Scientist: The target is a GRAM domain-containing protein from Lachnospiraceae: MVTGRKDNIILKSQGTIERRSAWQIGHLYLTGNNLYFMQMNKCLFEIGLDRIIKICIIKKTWLLGCKVKQLCIDYHSVKGEQQIYLALAEPEKWVSIIKKTMALKLIERRGYNGAKPESPNDS

The starting nanobody, numbered sequentially along its chain, is: EVQLVESGGGLVQPGGSLRLSCVGSGRTLGDYSVGWYRQAPGQEPEFLARIFSDGKAYYADSVKGRFTISRDLAKSTVYLQMDYLKPEDTAVYYCNAYDLLIDDSAWGQGTQVTVSS

Folding the sequences together gives this model.
Amino acid sequence: MVTGRKDNIILKSQGTIERRSAWQIGHLYLTGNNLYFMQMNKCLFEIGLDRIIKICIIKKTWLLGCKVKQLCIDYHSVKGEQQIYLALAEPEKWVSIIKKTMALKLIERRGYNGAKPESPNDS
Amino acid sequence: EVQLVESGGGLVQPGGSLRLSCVGSGRTLGDYSVGWYRQAPGQEPEFLARIFSDGKAYYADSVKGRFTISRDLAKSTVYLQMDYLKPEDTAVYYCNAYDLLIDDSAWGQGTQVTVSS
Repeated sequence: MVTGRKDNIILKSQGTIERRSAWQIGHLYLTGNNLYFMQMNKCLFEIGLDRIIKICIIKKTWLLGCKVKQLCIDYHSVKGEQQIYLALAEPEKWVSIIKKTMALKLIERRGYNGAKPESPNDS
Repeated sequence: EVQLVESGGGLVQPGGSLRLSCVGSGRTLGDYSVGWYRQAPGQEPEFLARIFSDGKAYYADSVKGRFTISRDLAKSTVYLQMDYLKPEDTAVYYCNAYDLLIDDSAWGQGTQVTVSS
């Protein structure tokens, strides 16, 4: 499956996903259109940013009582509504950058960029 | 905050049709994804359809070909057209809206659909 790998990568981090009580380590990537997770050259999931329904951060107590923040993303794919949990460093940064990327796409879709092509206020 | 009100439910015979409406107020629905769900007594809620802010719609397999989600942003309304209704479609139908950018969400209070001869 073709991913958004041809788009410029905006953010990249190592992370862990939990599947059936097993943890899988890989790398999470953000582009202008997609969020995708790679493990050993295999794309484990790909989420279109405009198909995210909800994104939040939860805190979970892990081994030895350490609390780990996880991203929780609800999204729609060809398989229906799905939910994924990601343990990674700086999850608030990820949420902020994802939302900023989405906001820029929304502004562009409305045809308004906040800077109308220069009204010539001859300066 | 967005507020949602469903309407259009009622009693209908098998094979009939209904159109549900989800009317939003407080904010425009253009930046929201809006979904329809249903819950029958004693069952878990079931996803039916969702329309995203770009206008693309998705459906659960159980209703593909019978249900159609659409919207009229000028009226701040999302519709669920339900055709060829069956007794198994009897449930309370809810709409849900979510805008990820501002973390605003809402559920309506539901509208009853009863399919019975």

Colleague: All the structures and binding outcomes here are computational estimates, and none has been measured.

Scientist: The first round changes the binder's CDR2, with R to Y at position 50 and Y to F at position 58. What happens?

Colleague: The predicted effect is strongly negative. Binder R50 forms a salt bridge with target E81 and rests against target I53, while binder Y58 hydrogen-bonds to target R51 and lies against it and H76. The variant cannot be placed reliably, so losing the charge, the hydroxyl or both may be responsible. The starting design remains the incumbent.

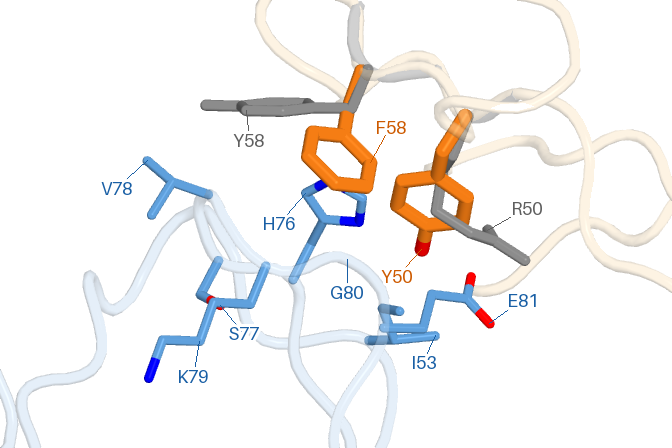
R to Y at position 50 and Y to F at position 58, overlaid on the earlier pose, with old side chains gray, new ones orange, and target residues including I53, H76 and E81 blue. Only one of the repeated predictions is pictured each time, with dashes for its possible hydrogen bonds; the discussion ignores those that don't recur across predictions.

Scientist: What about D to S at position 31, in CDR1, with F to N at position 52, in CDR2?

Colleague: That variant is predicted to bind much more weakly. Binder D31 pairs with target R110, and binder F52 sits against target R51, I53 and H76. No dependable pose emerges, but serine lacks the charge and asparagine lacks the broad nonpolar face.

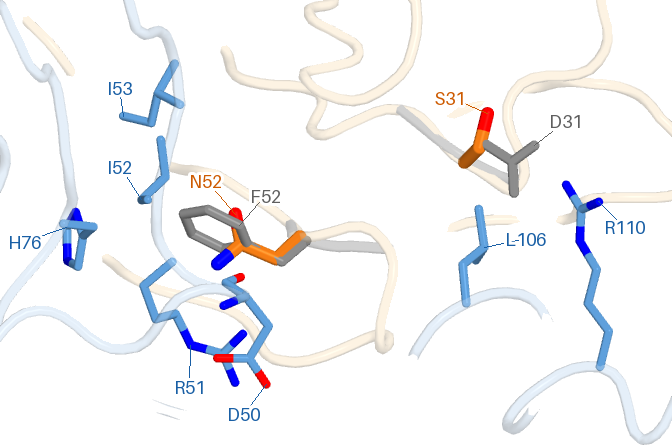
D to S at position 31 and F to N at position 52, overlaid near target R51, I53, H76 and R110.

Scientist: And F to D at position 52 with L to W at position 101, in CDR3?

Colleague: Together they are expected to reduce affinity sharply. Binder L101 normally touches K99 and A103 on a target helix. Tryptophan might crowd that spot, and aspartate might be repelled by target D50, though the new contacts are too uncertain to tell.

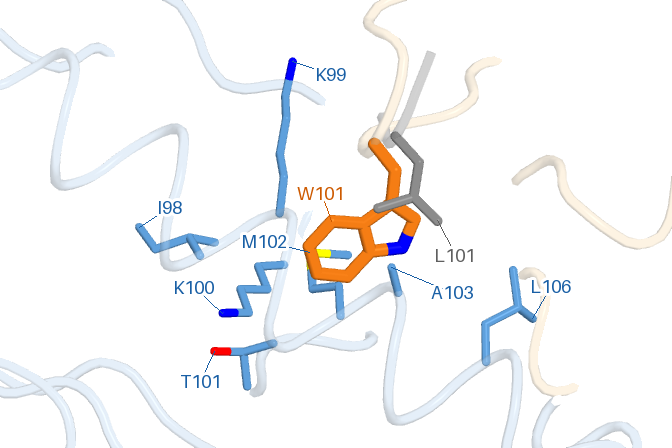
L to W at position 101, overlaid near target K99, M102 and A103.

Scientist: Next is D to Y at position 31 with F to V at position 52.

Colleague: This is expected to be a far weaker binder, and its placement is unresolved. Valine keeps position 52 hydrophobic but has less reach, while tyrosine cannot form the salt bridge to target R110. Either could matter.

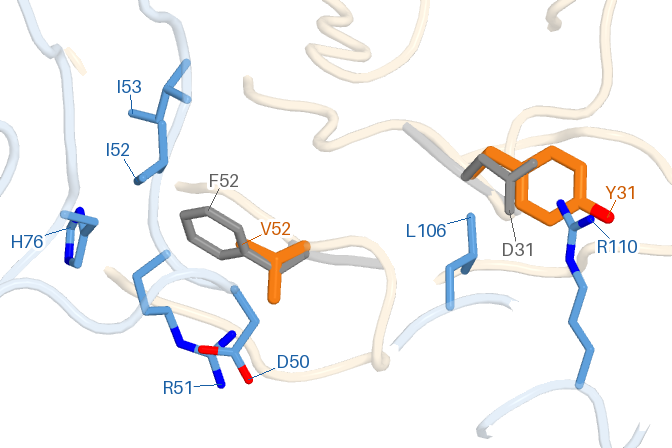
D to Y at position 31 and F to V at position 52, overlaid near target I53, H76 and R110.

Scientist: How do R to K at position 50 and D to Q at position 54 fare?

Colleague: Their predicted effect is very negative, with no trustworthy pose. Binder D54, in CDR2, sits near the like-charged target D50 but also bridges to target R51, so glutamine removes an attraction along with a repulsion. Lysine stays positive, yet may meet target E81 less well than arginine does.

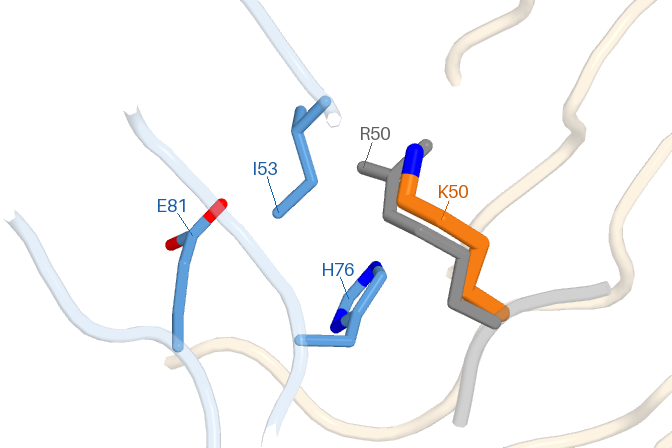
R to K at position 50, with target I53, H76 and E81.

Scientist: What does R to L at position 50 do alone?

Colleague: It is expected to reduce affinity greatly. The new contacts are unknown, but leucine could in principle touch target I53 and cannot pair with target E81. That suggests hydrophobic contact alone is insufficient here.

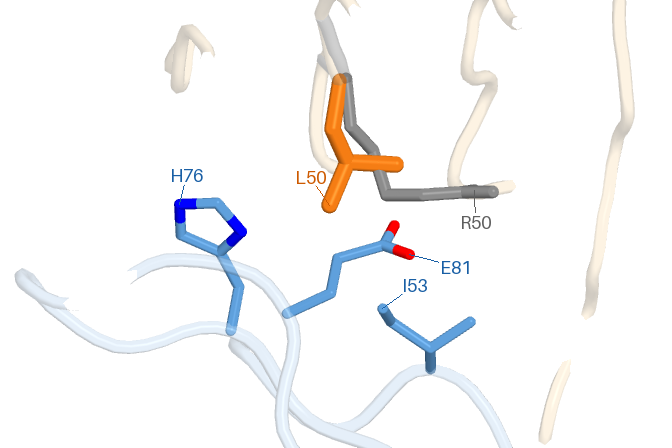
R to L at position 50, overlaid near target I53, H76 and E81.

Scientist: Then D to P at position 31 with Y to R at position 58?

Colleague: The nanobody is predicted to bind far more weakly, in no clear arrangement. Proline gives up the charge facing target R110 and restricts the backbone. Arginine puts a positive charge where tyrosine meets target R51, which may add repulsion.

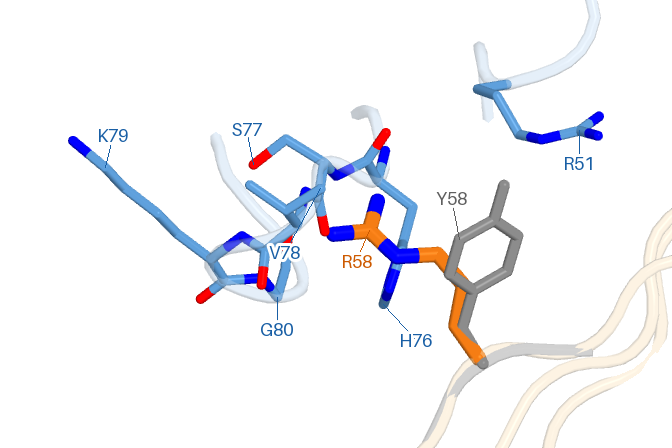
Y to R at position 58, overlaid near target R51, H76 and K79.

Scientist: What about D to N at position 31 with F to N at position 52?

Colleague: The predicted effect is again strongly negative, and the pose is uncertain. Asparagine preserves roughly the shape of binder D31 without its charge, and the ring at position 52 is gone, so the two losses cannot be separated.

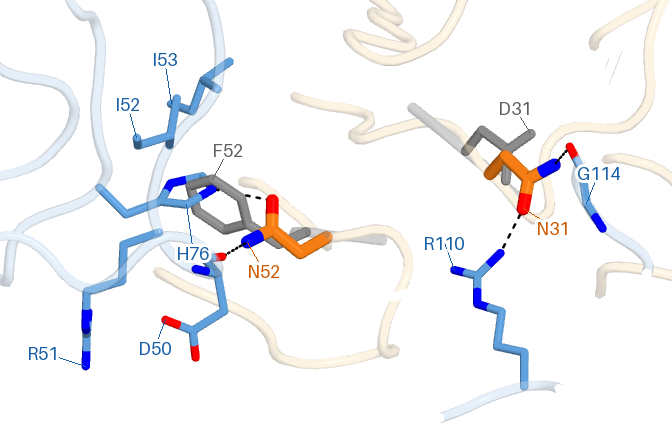
D to N at position 31 and F to N at position 52, with target R51, I53, H76 and R110.

Scientist: The next round has L to F at position 100, in CDR3.

Colleague: This variant is predicted to bind much more tightly and becomes the incumbent. Leucine contacts target I52, K54, I55, K99 and M102, with a backbone hydrogen bond to K99. Phenylalanine keeps those neighbours except K54, and loses the hydrogen bond. The contacts alone don't explain the gain, but the ring plausibly fills this largely hydrophobic space between strand and helix better.

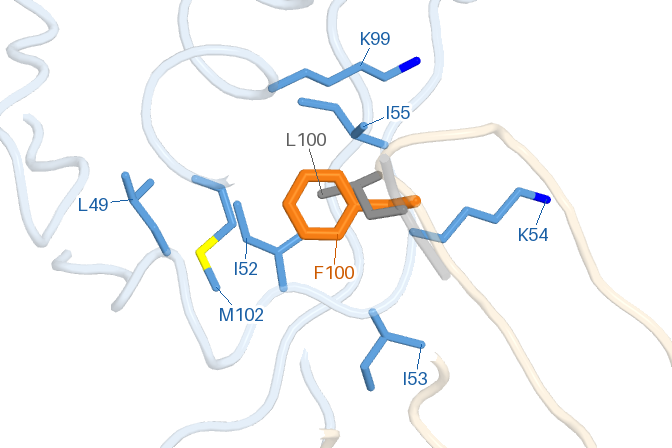
L to F at position 100, with target I52, I55, K99 and M102.

Scientist: On that background, what does R to E at position 50 do?

Colleague: It is expected to make a much weaker binder, with no reliable pose. Reversing the charge probably turns the attraction to target E81 into repulsion. Binder R50 stays.

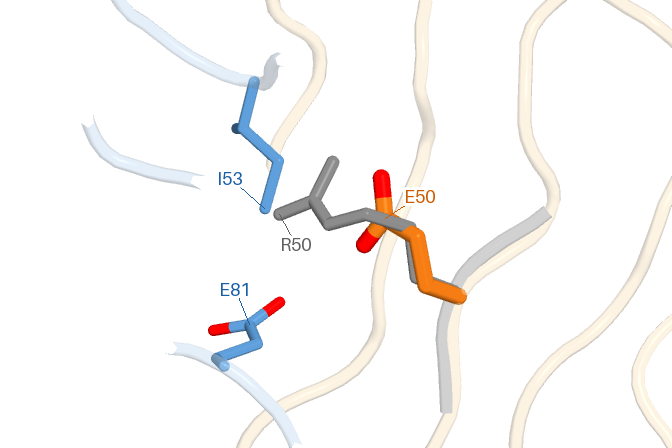
R to E at position 50, overlaid near target I53 and E81.

Scientist: And G to Y at position 30, in CDR1, with Y to H at position 98, in CDR3?

Colleague: The pair is expected to enhance affinity, and both are carried forward. Glycine has no steady partner, whereas binder Y30 reaches target P117. Histidine keeps the old ring's contacts with target I53 and K54, and binder F100 now touches K54 too. Either substitution could supply the benefit.

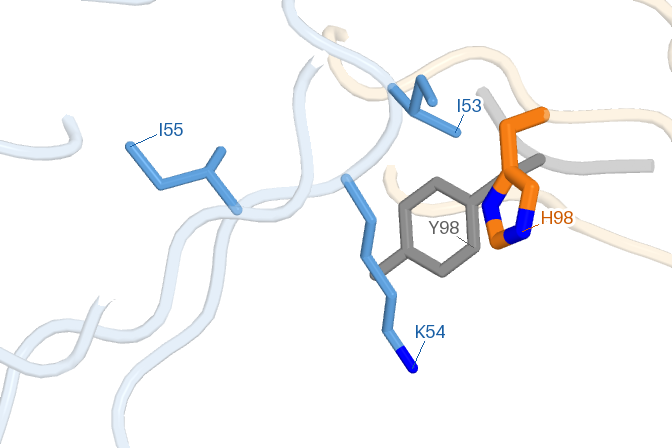
Y to H at position 98, with target I53, K54 and I55.

Scientist: What follows from Y to V at position 30 and S to W at position 53, in CDR2?

Colleague: Predicted binding is about unchanged, so the incumbent stands. Binder S53 only grazes target L106 and R109. Tryptophan lies against both, plus target D50 and M102, and there is a backbone hydrogen bond to R109. Valine loses target P117, so a gain and a loss may cancel.

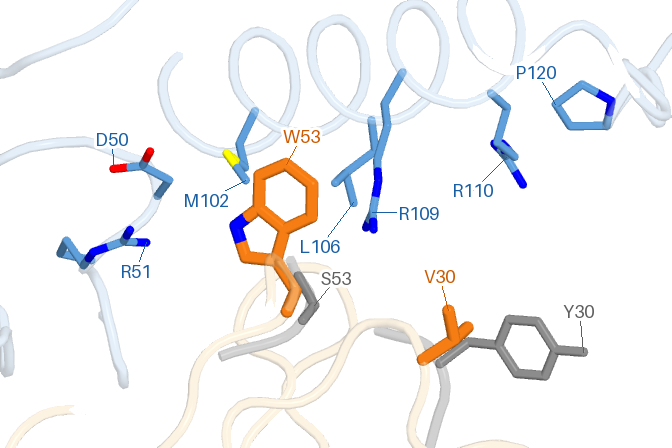
S to W at position 53 and Y to V at position 30, with target D50, M102, L106 and R109.

Scientist: How about D to Q at position 54 with Y to E at position 58?

Colleague: That design is predicted to bind far more weakly. Both original residues engage target R51, through a salt bridge and a hydrogen bond respectively. The new geometry is unclear, but glutamate's charge apparently does not make up for what is removed.

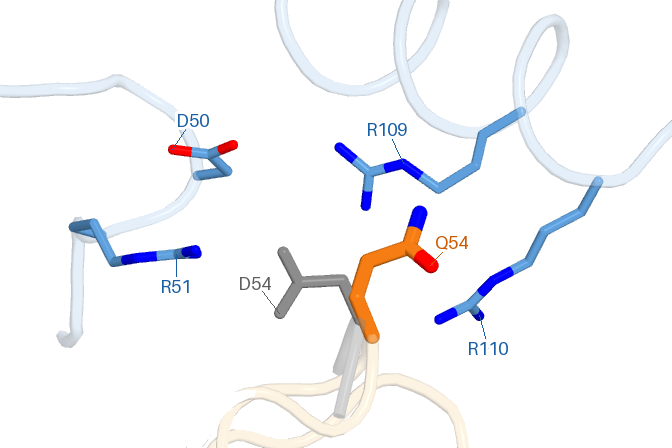
D to Q at position 54, overlaid near target D50, R51 and R109.

Scientist: Next come Y to Q at position 30 and H to V at position 98.

Colleague: The predicted effect is roughly neutral, and neither is kept. Glutamine trades the contact with target P117 for a light brush against R110. Valine retains target I53 but loses K54, while binder D54 gains contact with target R109. These two positions seem fairly tolerant.

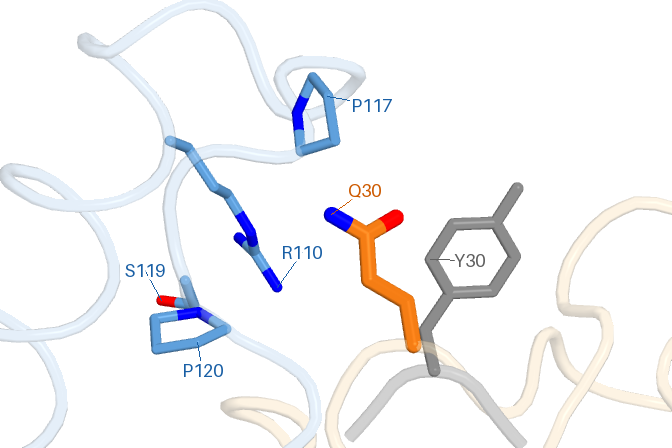
Y to Q at position 30, with target R110 and P117.

Scientist: What about F to R at position 52 with F to L at position 100?

Colleague: They are expected to reduce affinity severely, leaving no credible pose. Leucine undoes the earlier gain at position 100, and arginine may be repelled by target R51, which the ring of binder F52 normally touches.

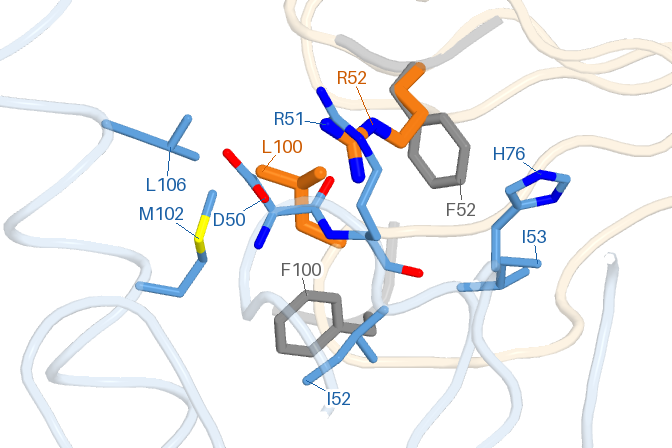
F to R at position 52 and F to L at position 100, overlaid near target R51, I53 and M102.

Scientist: And Y to G at position 30 with F to L at position 100?

Colleague: This is expected to be a much weaker binder, so the incumbent holds. The pose shifts and glycine loses target P117. Leucine touches the same target residues as phenylalanine, which hints that quality of fit matters, although this round does not isolate it.

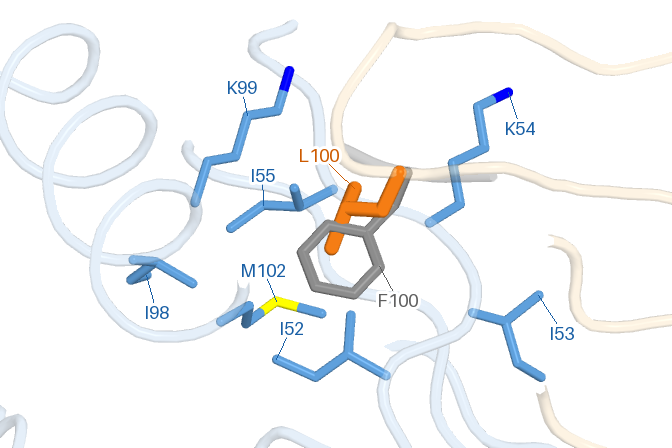
F to L at position 100, with target I52, I55, K99 and M102.

Scientist: What happens with S to I at position 53 and D to N at position 99, in CDR3?

Colleague: The predicted effect is positive, and both join the incumbent. Binder I53 settles against target L106, which serine only skims. Position 99 has no stable target contact before or after. Hydrophobic packing is a plausible cause, but removing the charge could help indirectly.

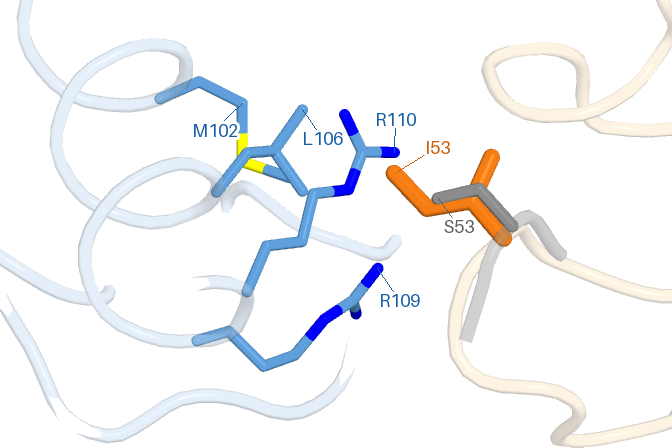
S to I at position 53, with target M102, L106 and R109.

Scientist: And F to I at position 52 alone?

Colleague: It is predicted to bind far more weakly, so phenylalanine stays. Isoleucine touches target D50 instead of R51, I53 and H76, and the nanobody shifts. Binder R50 gains target H76, but binder F47 loses target E81, binder D54 loses its salt bridge to target R51, and binder K56 no longer rests on R51. The ring seems to hold its neighbours in register.

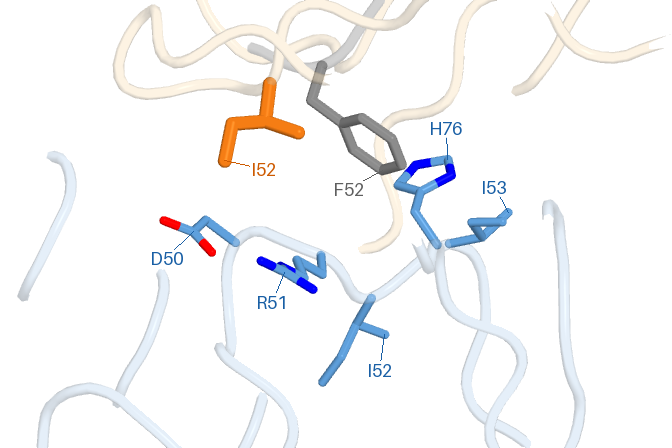
F to I at position 52, with target D50, R51, I53 and H76.

Scientist: Which design is best overall?

Colleague: The one combining G to Y at position 30, S to I at position 53, Y to H at position 98, D to N at position 99 and L to F at position 100. It is predicted to bind much more tightly than the start, with a confidently modelled interface in which binder Y30 now lies against target R110.

Its sequence is: EVQLVESGGGLVQPGGSLRLSCVGSGRTLYDYSVGWYRQAPGQEPEFLARIFIDGKAYYADSVKGRFTISRDLAKSTVYLQMDYLKPEDTAVYYCNAHNFLIDDSAWGQGTQVTVSS

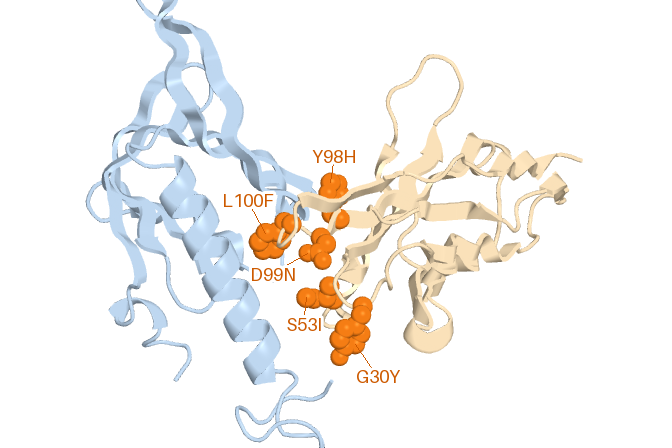
The final complex, with the target pale blue, the binder pale orange and side chains that differ from the start as orange spheres.

Scientist: So what does this target want from a binder?

Colleague: The predictions most clearly favor phenylalanine at binder position 100, among target I52, I55, K99 and M102; phenylalanine at position 52, against target R51, I53 and H76; and arginine at position 50, paired with target E81.

They also favor keeping binder D31 opposite target R110, binder D54 and Y58 on target R51, and binder L101 against the helix, and perhaps adding a hydrophobic residue at position 53 beside target L106, though that evidence comes from paired substitutions. Binder positions 30 and 98 look more flexible. Framework Y37 and F47 contact target E81, and binder D103 bridges to target K99, but their importance is untested.

The predictions argue against going back to leucine at position 100, replacing the ring at position 52 even with another hydrophobic side chain such as isoleucine, and removing or reversing the charge at position 50.